# A minibinder for a Prevotella DUF86 protein

The binder covered a mostly helical surface of a DUF86 domain-containing protein from an unclassified Prevotella, where hydrophobic side chains lay among histidines, asparagines and a lysine. All structures and binding changes here came from computational prediction, not from experiment.

Target sequence: MREPLKDKNRLEHIVSAIDIILDRAAGMSLEELTADRMLYGGIVYHTMIIGEAAYKLSQEFVTTHPETPWVKIADMRHHLVHGYYQVDAHIVWLVIQNNLRPLREQVSRYLSETDWEEWEKQKFTPQTNPNRK

Starting binder, 94 residues: SSSARARLKRKLERLEARYVAAGQNAPLLRAVLREFVDLAEEARRARGGRDPRAVELVREAREALREHPEETDGVPMGWDIHIFILRLVRILAQ

A model of the two together, with the target as the first chain:
């Protein structure tokens, strides 16, 4: 069971990981990105944090924010573990070029517009059968 | 053939450049996705038409194109294109 309190933290982890990646790698060419294997390893680590945080979001949060492709973001880490260093670097580079900034904007908006006190209360409410009629 | 593969790789590189240049502009990303479908079809034919990875990639790319016809936000489309490019890169590496 994924706890409501952790949804806010998971979104904050996504923003933080994006900021770390962009601070280090924005504007890099593919060759520059791969020239330092320790830097590249750190970039991959934070890229995987984004996927893990998206994976751990509550189902309630995912279903109420369908404009973000959470399943595809979570599955990104599977593509990073399939072997050849240069193929993996290529995908990480494309993610940096096109995907991270728009994701950051979406997640930052969700953080600012969500009433987290109410969100966390709603998940602990045992009532699942609303009165009708 | 190896010359067909080299030609496809150059076309993919040009498409990747257009993808990067498109940013989150939905009409430009849609054009990239359209071009990707054509490139994936060319790759499928170059592999004899029966490579299941290429067959499936074409089918999925066409479905994605149909899912994004009037979208004003490119974020979902960009994530589709990103994964499709990866899959074609992997097909062309073999």
């Amino acid at each position: 069971m994924r706890e409501p309190l952790k949804d806010k933290n998971r979104l904050e982890h996504i923003v933080s990981a994006i900021d770390i990646i962009l601070d280090r790698a924005a504007g890099m060419s593919l060759e520059e990105l791969t020239a330092d294997r320790m830097l590249y390893g750190g970039i991959v680590y934070h890229t995987m944090i984004i996927g893990e945080a998206a994976y751990k979001l509550s189902q309630e949060f995912v279903t109420t924010h369908p404009e973000t492709p959470w399943v595809k973001i979570a599955d990104m880490r599977h593509h990073l573990v399939h072997g050849y260093y240069q193929v993996d670097a290529h995908i990480v580079w494309l993610v940096i070029q096109n995907n991270l900034r728009p994701l950051r904007e979406q997640v930052s908006r969700y953080l600012s517009e969500t009433d987290w006190e109410e969100w966390e209360k709603q998940k602990f409410t045992p009532q699942t059968n609303p009165n009708r009629k | 053939s190896s010359s067909a593969r080299a030609r496809l790789k150059r076309k993919l590189e040009r498409l990747e450049a257009r993808y990067v240049a498109a940013g989150q502009n939905a009409p430009l990303l849609r054009a990239v996705l359209r071009e990707f479908v054509d490139l994936a079809e060319e790759a499928r034919r170059a592999r004899g038409g029966r490579d299941p990875r290429a067959v499936e990639l074409v089918r999925e790319a066409r479905e994605a194109l149909r899912e994004h016809p009037e979208e004003t936000d490119g974020v979902p489309m960009g994530w589709d294109i990103h994964i499709f490019i990866l899959r074609l890169v992997r097909i062309l590496a073999q």

The binder's first helix and the loop after it lay along the target from His90 to Pro102. Its fourth helix reached across to target Pro69, Lys72, His79 and Ile91. Each trial was compared with the parent, the best design up to that point.

## 1. Y19A

Binder Tyr19 packed against target Leu94 and Asn98, hydrogen-bonded to Asn99, and bonded through its backbone to Asn98. With alanine there, predicted binding was reduced. No reliable pose emerged, suggesting that the ring and hydroxyl helped to anchor the first helix.

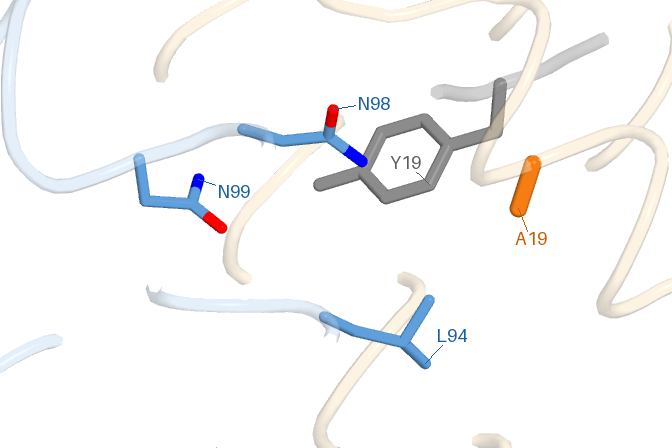
Y19A beside target Leu94, Asn98 and Asn99, with the old side chain gray, the new one orange and target residues blue. The close-ups each come from a single predicted structure, whose polar contacts are dashed; the text goes by what most predictions agree on, which may be fewer bonds.

## 2. L86A

Binder Leu86, in the fourth helix, rested on target His79 and Ile91. Shortening it improved predicted binding, and L86A was carried forward. Ala86 touched only Ile91, which binder His82 no longer reached. Lost contacts do not explain a gain, but leucine may have crowded this spot.

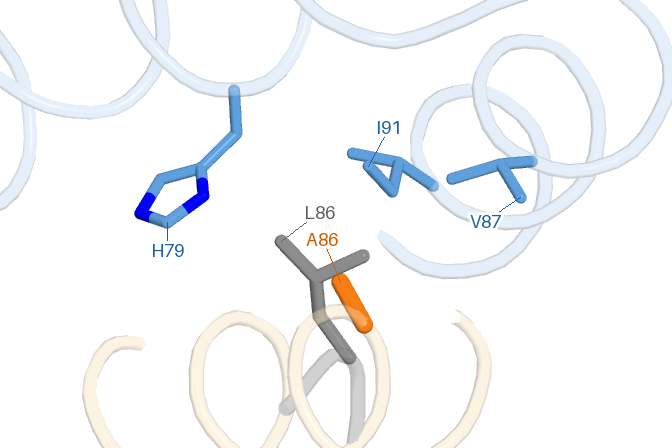
L86A with target His79, Val87 and Ile91.

## 3. E16V/Q24Y/P76A/A86K

Binder Glu16 packed on and hydrogen-bonded to target His90, while Gln24 bonded to the target's Asn98 backbone and lay against Pro102. Binder Pro76 grazed target Glu67, Pro69 and Lys72, and Ala86 touched Ile91. The variant ranked far lower and had no dependable pose. Removing hydrogen-bonding groups or placing a charge beside Ile91 could have contributed, but the effects could not be separated.

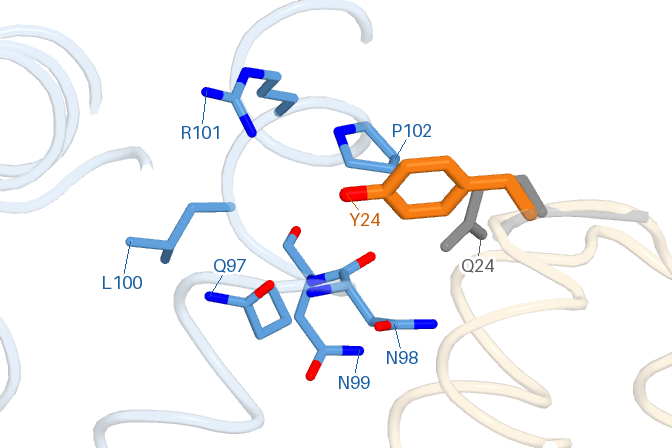
Q24Y, with the variant laid onto the parent's pose, beside target residues Gln97 through Pro102.

## 4. I85F

Binder Ile85 packed against target Leu94. Phenylalanine left predicted binding essentially unchanged, so the parent stayed. The ring met the same leucine and found no new partner, suggesting that either hydrophobic shape could serve.

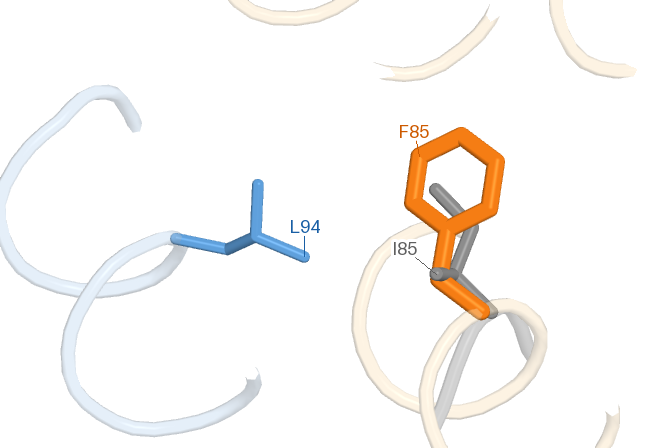
I85F next to target Leu94.

## 5. E16R/Y19L

Both changes fell in the first helix, where binder Glu16 engaged target His90 and Tyr19 engaged Leu94, Asn98 and Asn99. Predicted binding was greatly reduced, and the complex could not be placed with confidence. Leucine lacks tyrosine's ring and hydroxyl, so the result echoed Y19A, although arginine may have shared the responsibility.

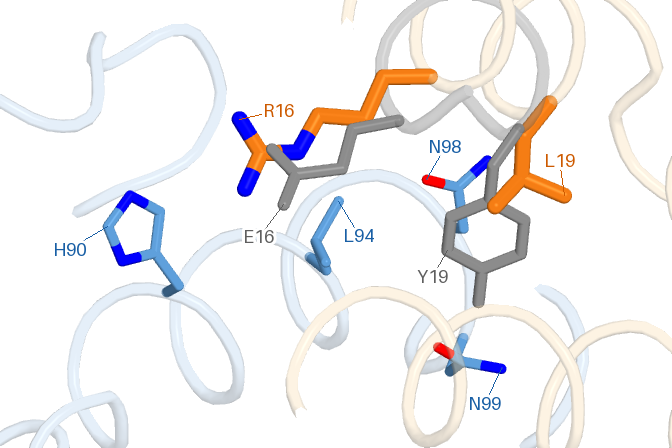
E16R/Y19L with target His90, Leu94, Asn98 and Asn99.

## 6. G23D/A86Y

Binder Gly23, in the loop, made a backbone hydrogen bond to target Asn98, and Ala86 touched Ile91. The pair ranked lower. Asp23 kept the backbone bond, while Tyr86 bonded to the target's His79 backbone and packed on His79, Val87 and Ile91. Binder Val89 gained target Val87, but Gly78 lost its backbone bond to Asn99. The added contacts may have been outweighed by crowding at 86 or by the loss of a flexible loop glycine.

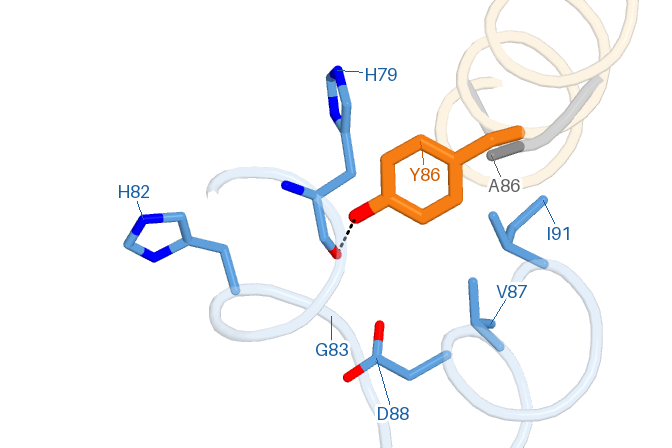
A86Y among target His79, His82, Gly83, Val87, Asp88 and Ile91.

## 7. Q24Y/V75A

Binder Gln24 bonded to the target's Asn98 backbone and touched Pro102, while Val75 packed on Pro69 and Gln106. Together the changes reduced predicted binding. Tyr24 kept only Pro102, and Ala75 merely brushed Gln106. Binder Glu16 gained target Leu94, and Gly78 lost its bond to Asn99. Either the missing glutamine amide or the thinner packing at 75 could have been the cost.

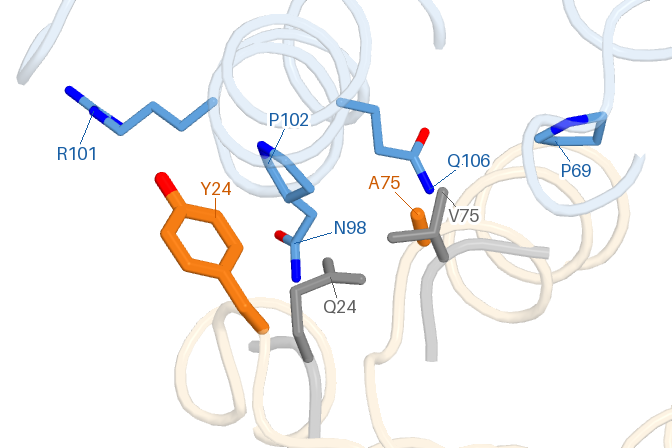
Q24Y/V75A with target Pro69, Asn98, Arg101, Pro102 and Gln106.

## 8. E16D

Binder Glu16 lay against target His90 and hydrogen-bonded to it. Aspartate, with the same charge on a shorter side chain, ranked far lower. No trustworthy pose remained. The carboxylate may have been badly placed so near the backbone, and aspartate also favors helices less than glutamate does.

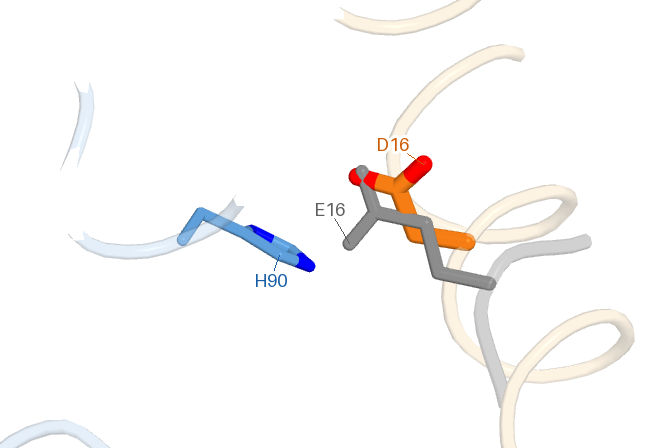
E16D beside target His90.

## 9. E16K

This change reversed the charge of binder Glu16, the partner of target His90. Predicted binding was about the same, and glutamate was retained. Lys16 still packed on the histidine and hydrogen-bonded to it. Histidine can donate or accept a hydrogen bond, which may explain why long side chains of either charge fitted.

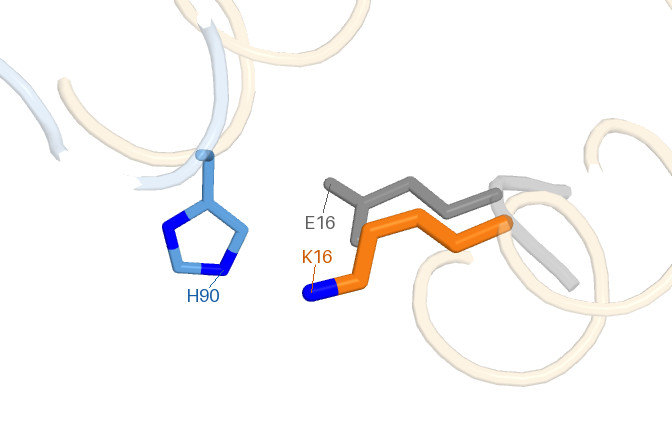
E16K beside target His90.

## 10. V75M

Binder Val75, in the fourth helix, touched target Pro69 and Gln106. Methionine ranked higher and became part of the parent. Met75 packed on Pro69, Pro102 and Leu103, so its long, flexible side chain probably filled a hydrophobic patch better than valine had. The gain came even though binder Gly78 lost its backbone bond to target Asn99.

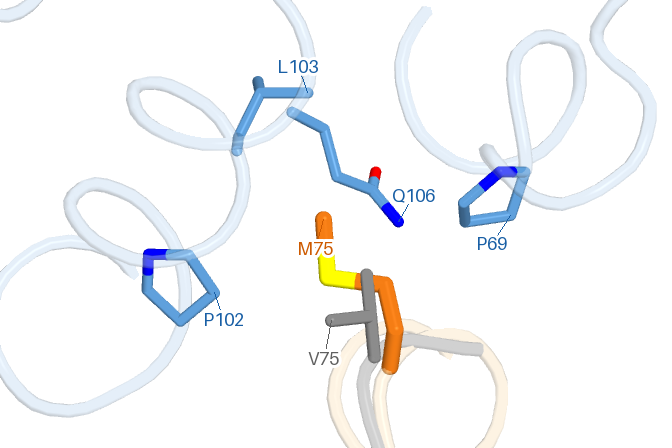
V75M with target Pro69, Pro102, Leu103 and Gln106.

## 11. V20L/G23K/G78N/R90K

Binder Val20 packed on target Trp93 and Gln97, and the Gly23 backbone bonded to Asn98. In the fourth helix, binder Gly78 skimmed target Asn99 and Arg90 rested on Val87. Predicted binding was sharply reduced.

Leu20 and Lys23 made no persistent contact, Asn78 still only skimmed Asn99, and Lys90 moved to target His79 and His82. Binder Trp79 also lost target Lys72, and Val89 lost His90. The binder seemed to have shifted, though no single change could be blamed.

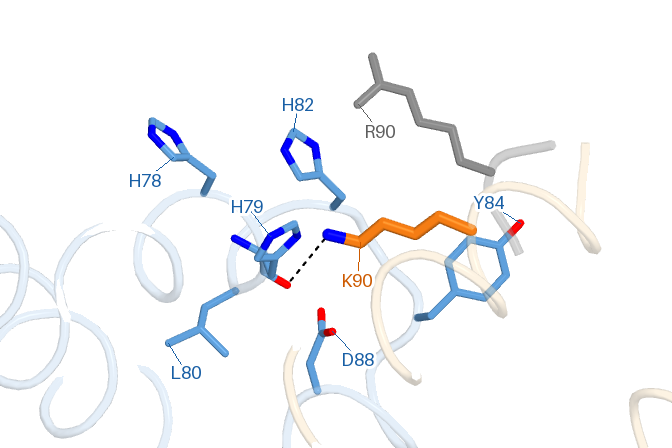
R90K, with the old binder laid onto the new pose, near target His78, His79, Leu80, His82, Tyr84 and Asp88.

## 12. I83A

Binder Ile83 packed on target His79. Alanine improved predicted binding and was kept. Ala83 still touched His79, while binder Met75 gained target Gln106, Gly78 recovered its bond to Asn99, and Arg90 bonded to the His79 backbone. In exchange, binder Trp79, His82 and Val89 lost target Val95, Leu94 and His90, respectively. The smaller side chain probably let the fourth helix settle differently.

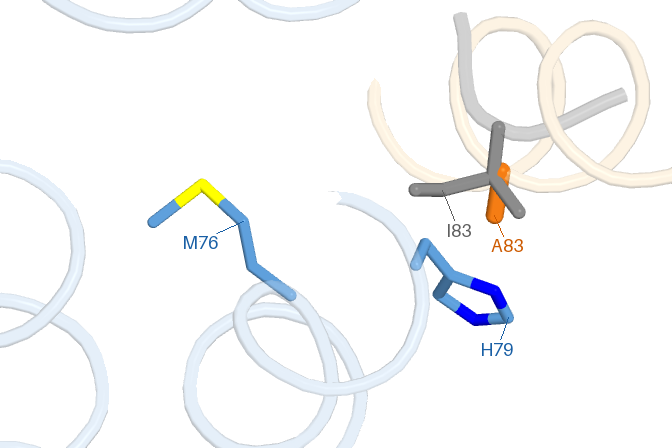
I83A with target Met76 and His79.

## 13. A93L

Binder Ala93, near the end of the fourth helix, had no lasting contact with the target. The leucine variant ranked far lower, and no convincing pose was found. The contacts offered no explanation, although added bulk might have disturbed the binder's own packing.

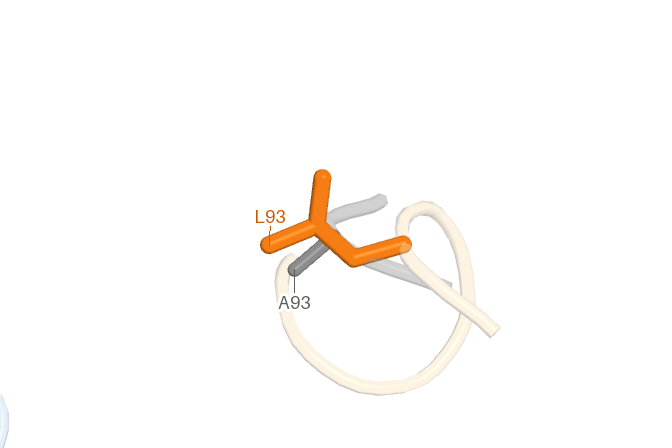
A93L, with the variant laid onto the parent's pose and no target residue close enough to be drawn.

## 14. Q24T

Binder Gln24 reached from the loop to the target's Asn98 backbone and to Pro102. Threonine greatly reduced predicted binding. Thr24 kept the proline contact but not the hydrogen bond, presumably because it was too short. The effect spread to the fourth helix, where binder Trp79 lost target Leu103 and His82 lost its bond to Asn99.

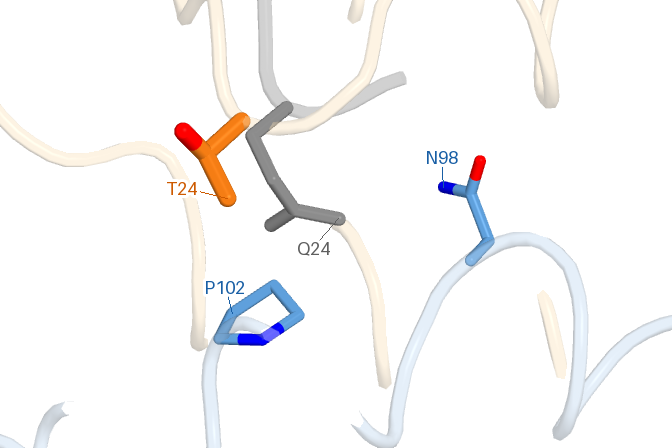
Q24T with target Asn98 and Pro102.

## 15. E16A

In this parent, binder Glu16 hydrogen-bonded to target His90 and packed on Leu94. Alanine ranked lower. It kept Leu94 but could not bond to His90, which may have been part of the cost. Binder Ala86 gained target His79, while Trp79 lost Leu103 and His82 lost its Asn99 bond. Since even alanine retained a pose, short reach alone did not explain the aspartate result.

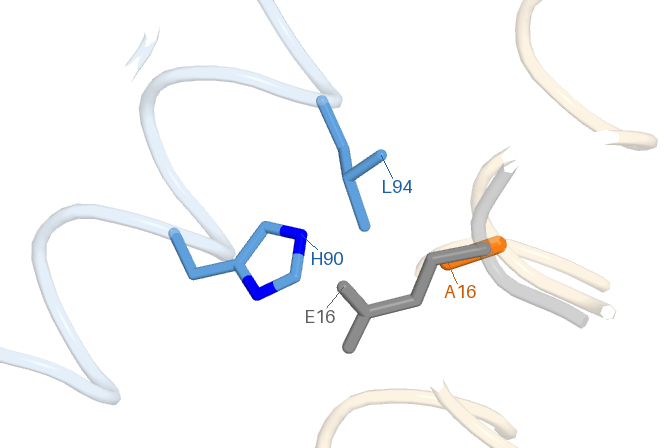
E16A with target His90 and Leu94.

## 16. E16Q

Glutamine preserved the length of binder Glu16, which met target His90 and Leu94, but removed its charge. Predicted binding was reduced. Gln16 still bonded to His90 and packed on both residues, so the contacts did not account for the drop. Given the lysine result, a long side chain with either charge may have been preferable to a neutral one.

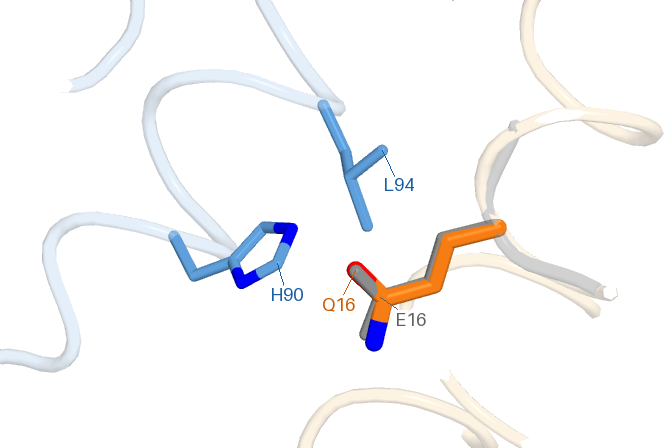
E16Q with target His90 and Leu94.

## 17. P27A/H82V

Binder Pro27, in the second helix, made no steady contact with the target, whereas binder His82 packed on target Val95 and bonded to Asn99. The variant ranked higher, and both changes were carried forward.

Ala27 stayed out of contact, Val82 lightly touched target Ile91, Leu94, Val95 and Asn99, and binder Ala86 gained His79. Valine may have suited these largely hydrophobic surroundings, or alanine may have steadied the second helix. Neither change was tested alone.

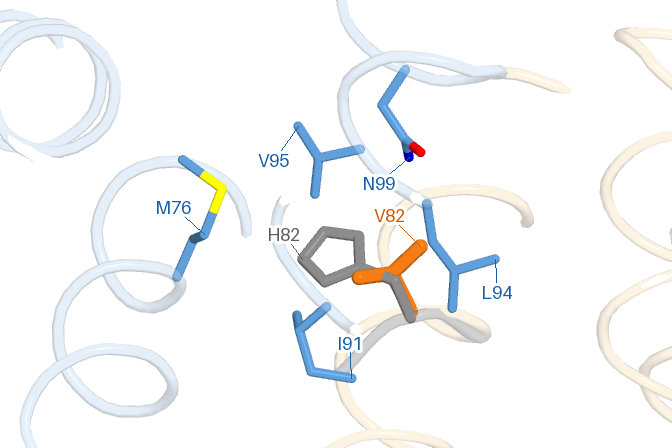
H82V among target Met76, Ile91, Leu94, Val95 and Asn99.

## 18. Q24F

Binder Gln24 still bonded to the target's Asn98 backbone and rested on Pro102. With phenylalanine, predicted binding was reduced. The ring kept Pro102 but could not make the hydrogen bond, and a new salt bridge from binder Arg90 to target Asp88 did not compensate. As with threonine and tyrosine, touching the proline apparently could not replace the amide.

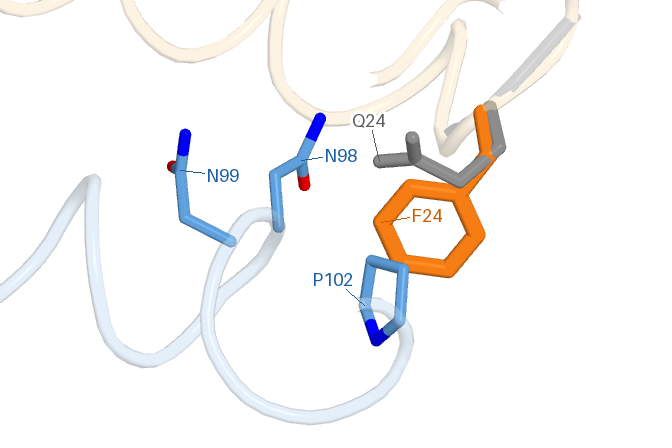
Q24F with target Asn98, Asn99 and Pro102.

## 19. L15I/E16A/P76S/G78Q

Binder Leu15 had no regular target contact, and Glu16 met target His90 and Leu94. Binder Pro76 grazed target Glu67, Pro69 and Lys72, while the Gly78 backbone bonded to Asn99. Predicted binding improved, and the whole set was kept.

Ile15 remained out of contact, and Ala16 touched only Leu94. Ser76 hydrogen-bonded to target Lys72, and Gln78 added a bond to the Asn98 backbone while keeping the one to Asn99. Binder Gly23 and Gln24 lost their bonds to Asn98, and Ala83 lost His79. Because E16A alone had ranked lower in an earlier parent, the new polar contacts were a plausible source of the gain, but no change was isolated.

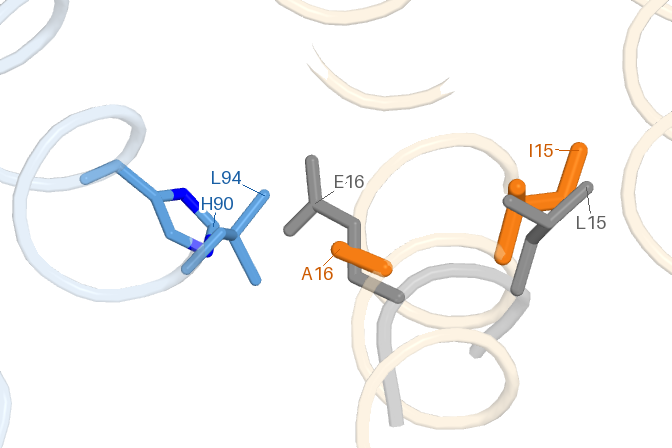
L15I/E16A with target His90 and Leu94.

## What the predictions favor on this target

The design from trial 19 was the best overall. It carried L15I/E16A/P27A/V75M/P76S/G78Q/H82V/I83A/L86A, ranked far higher than the start, and had a confidently predicted interface.

Final binder: SSSARARLKRKLERIAARYVAAGQNAALLRAVLREFVDLAEEARRARGGRDPRAVELVREAREALREHPEETDGMSMQWDIVAFIARLVRILAQ

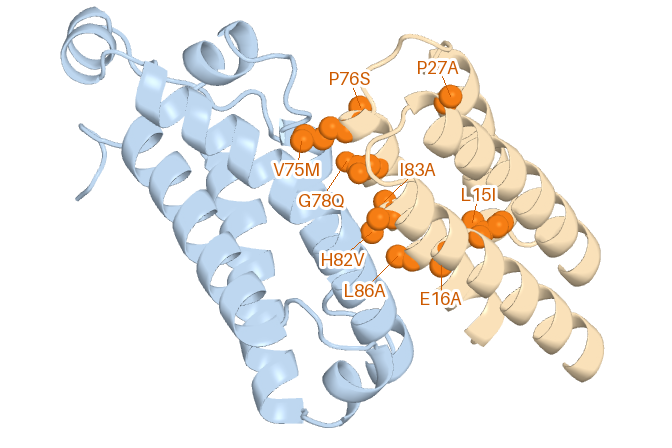
The final complex, with the target pale blue, the binder pale orange and side chains that differ from the start as orange spheres.

The predictions favored tyrosine at binder position 19, packing on target Leu94 and bonding with the Asn98–Asn99 pair. That pair also drew a glutamine to the Asn98 backbone, first from binder position 24 and finally from 78. Binder Val20 covered target Trp93 and Gln97. Binder Trp79 lay on target Pro69, Ile73, Met76 and Asn99, and Asp80 formed a salt bridge with Lys72, although neither binder residue was varied.

Along the fourth helix, the preferred size depended on the spot. A long hydrophobic side chain at binder position 75 suited target Pro69 and Pro102, and either isoleucine or phenylalanine at 85 suited Leu94. Near target His79 and Ile91, alanine was favored at binder positions 83 and 86. Val82 and Ser76 were supported only in combination with other changes. At 16, glutamate and lysine did best in single-change comparisons, yet the best design managed with alanine.

The predictions argued against replacing binder Tyr19 with an aliphatic residue, exchanging Gln24 for threonine or an aromatic, placing aspartate at 16, or adding bulk at 86 or 93. On this surface, additional contacts did not by themselves mean better predicted binding.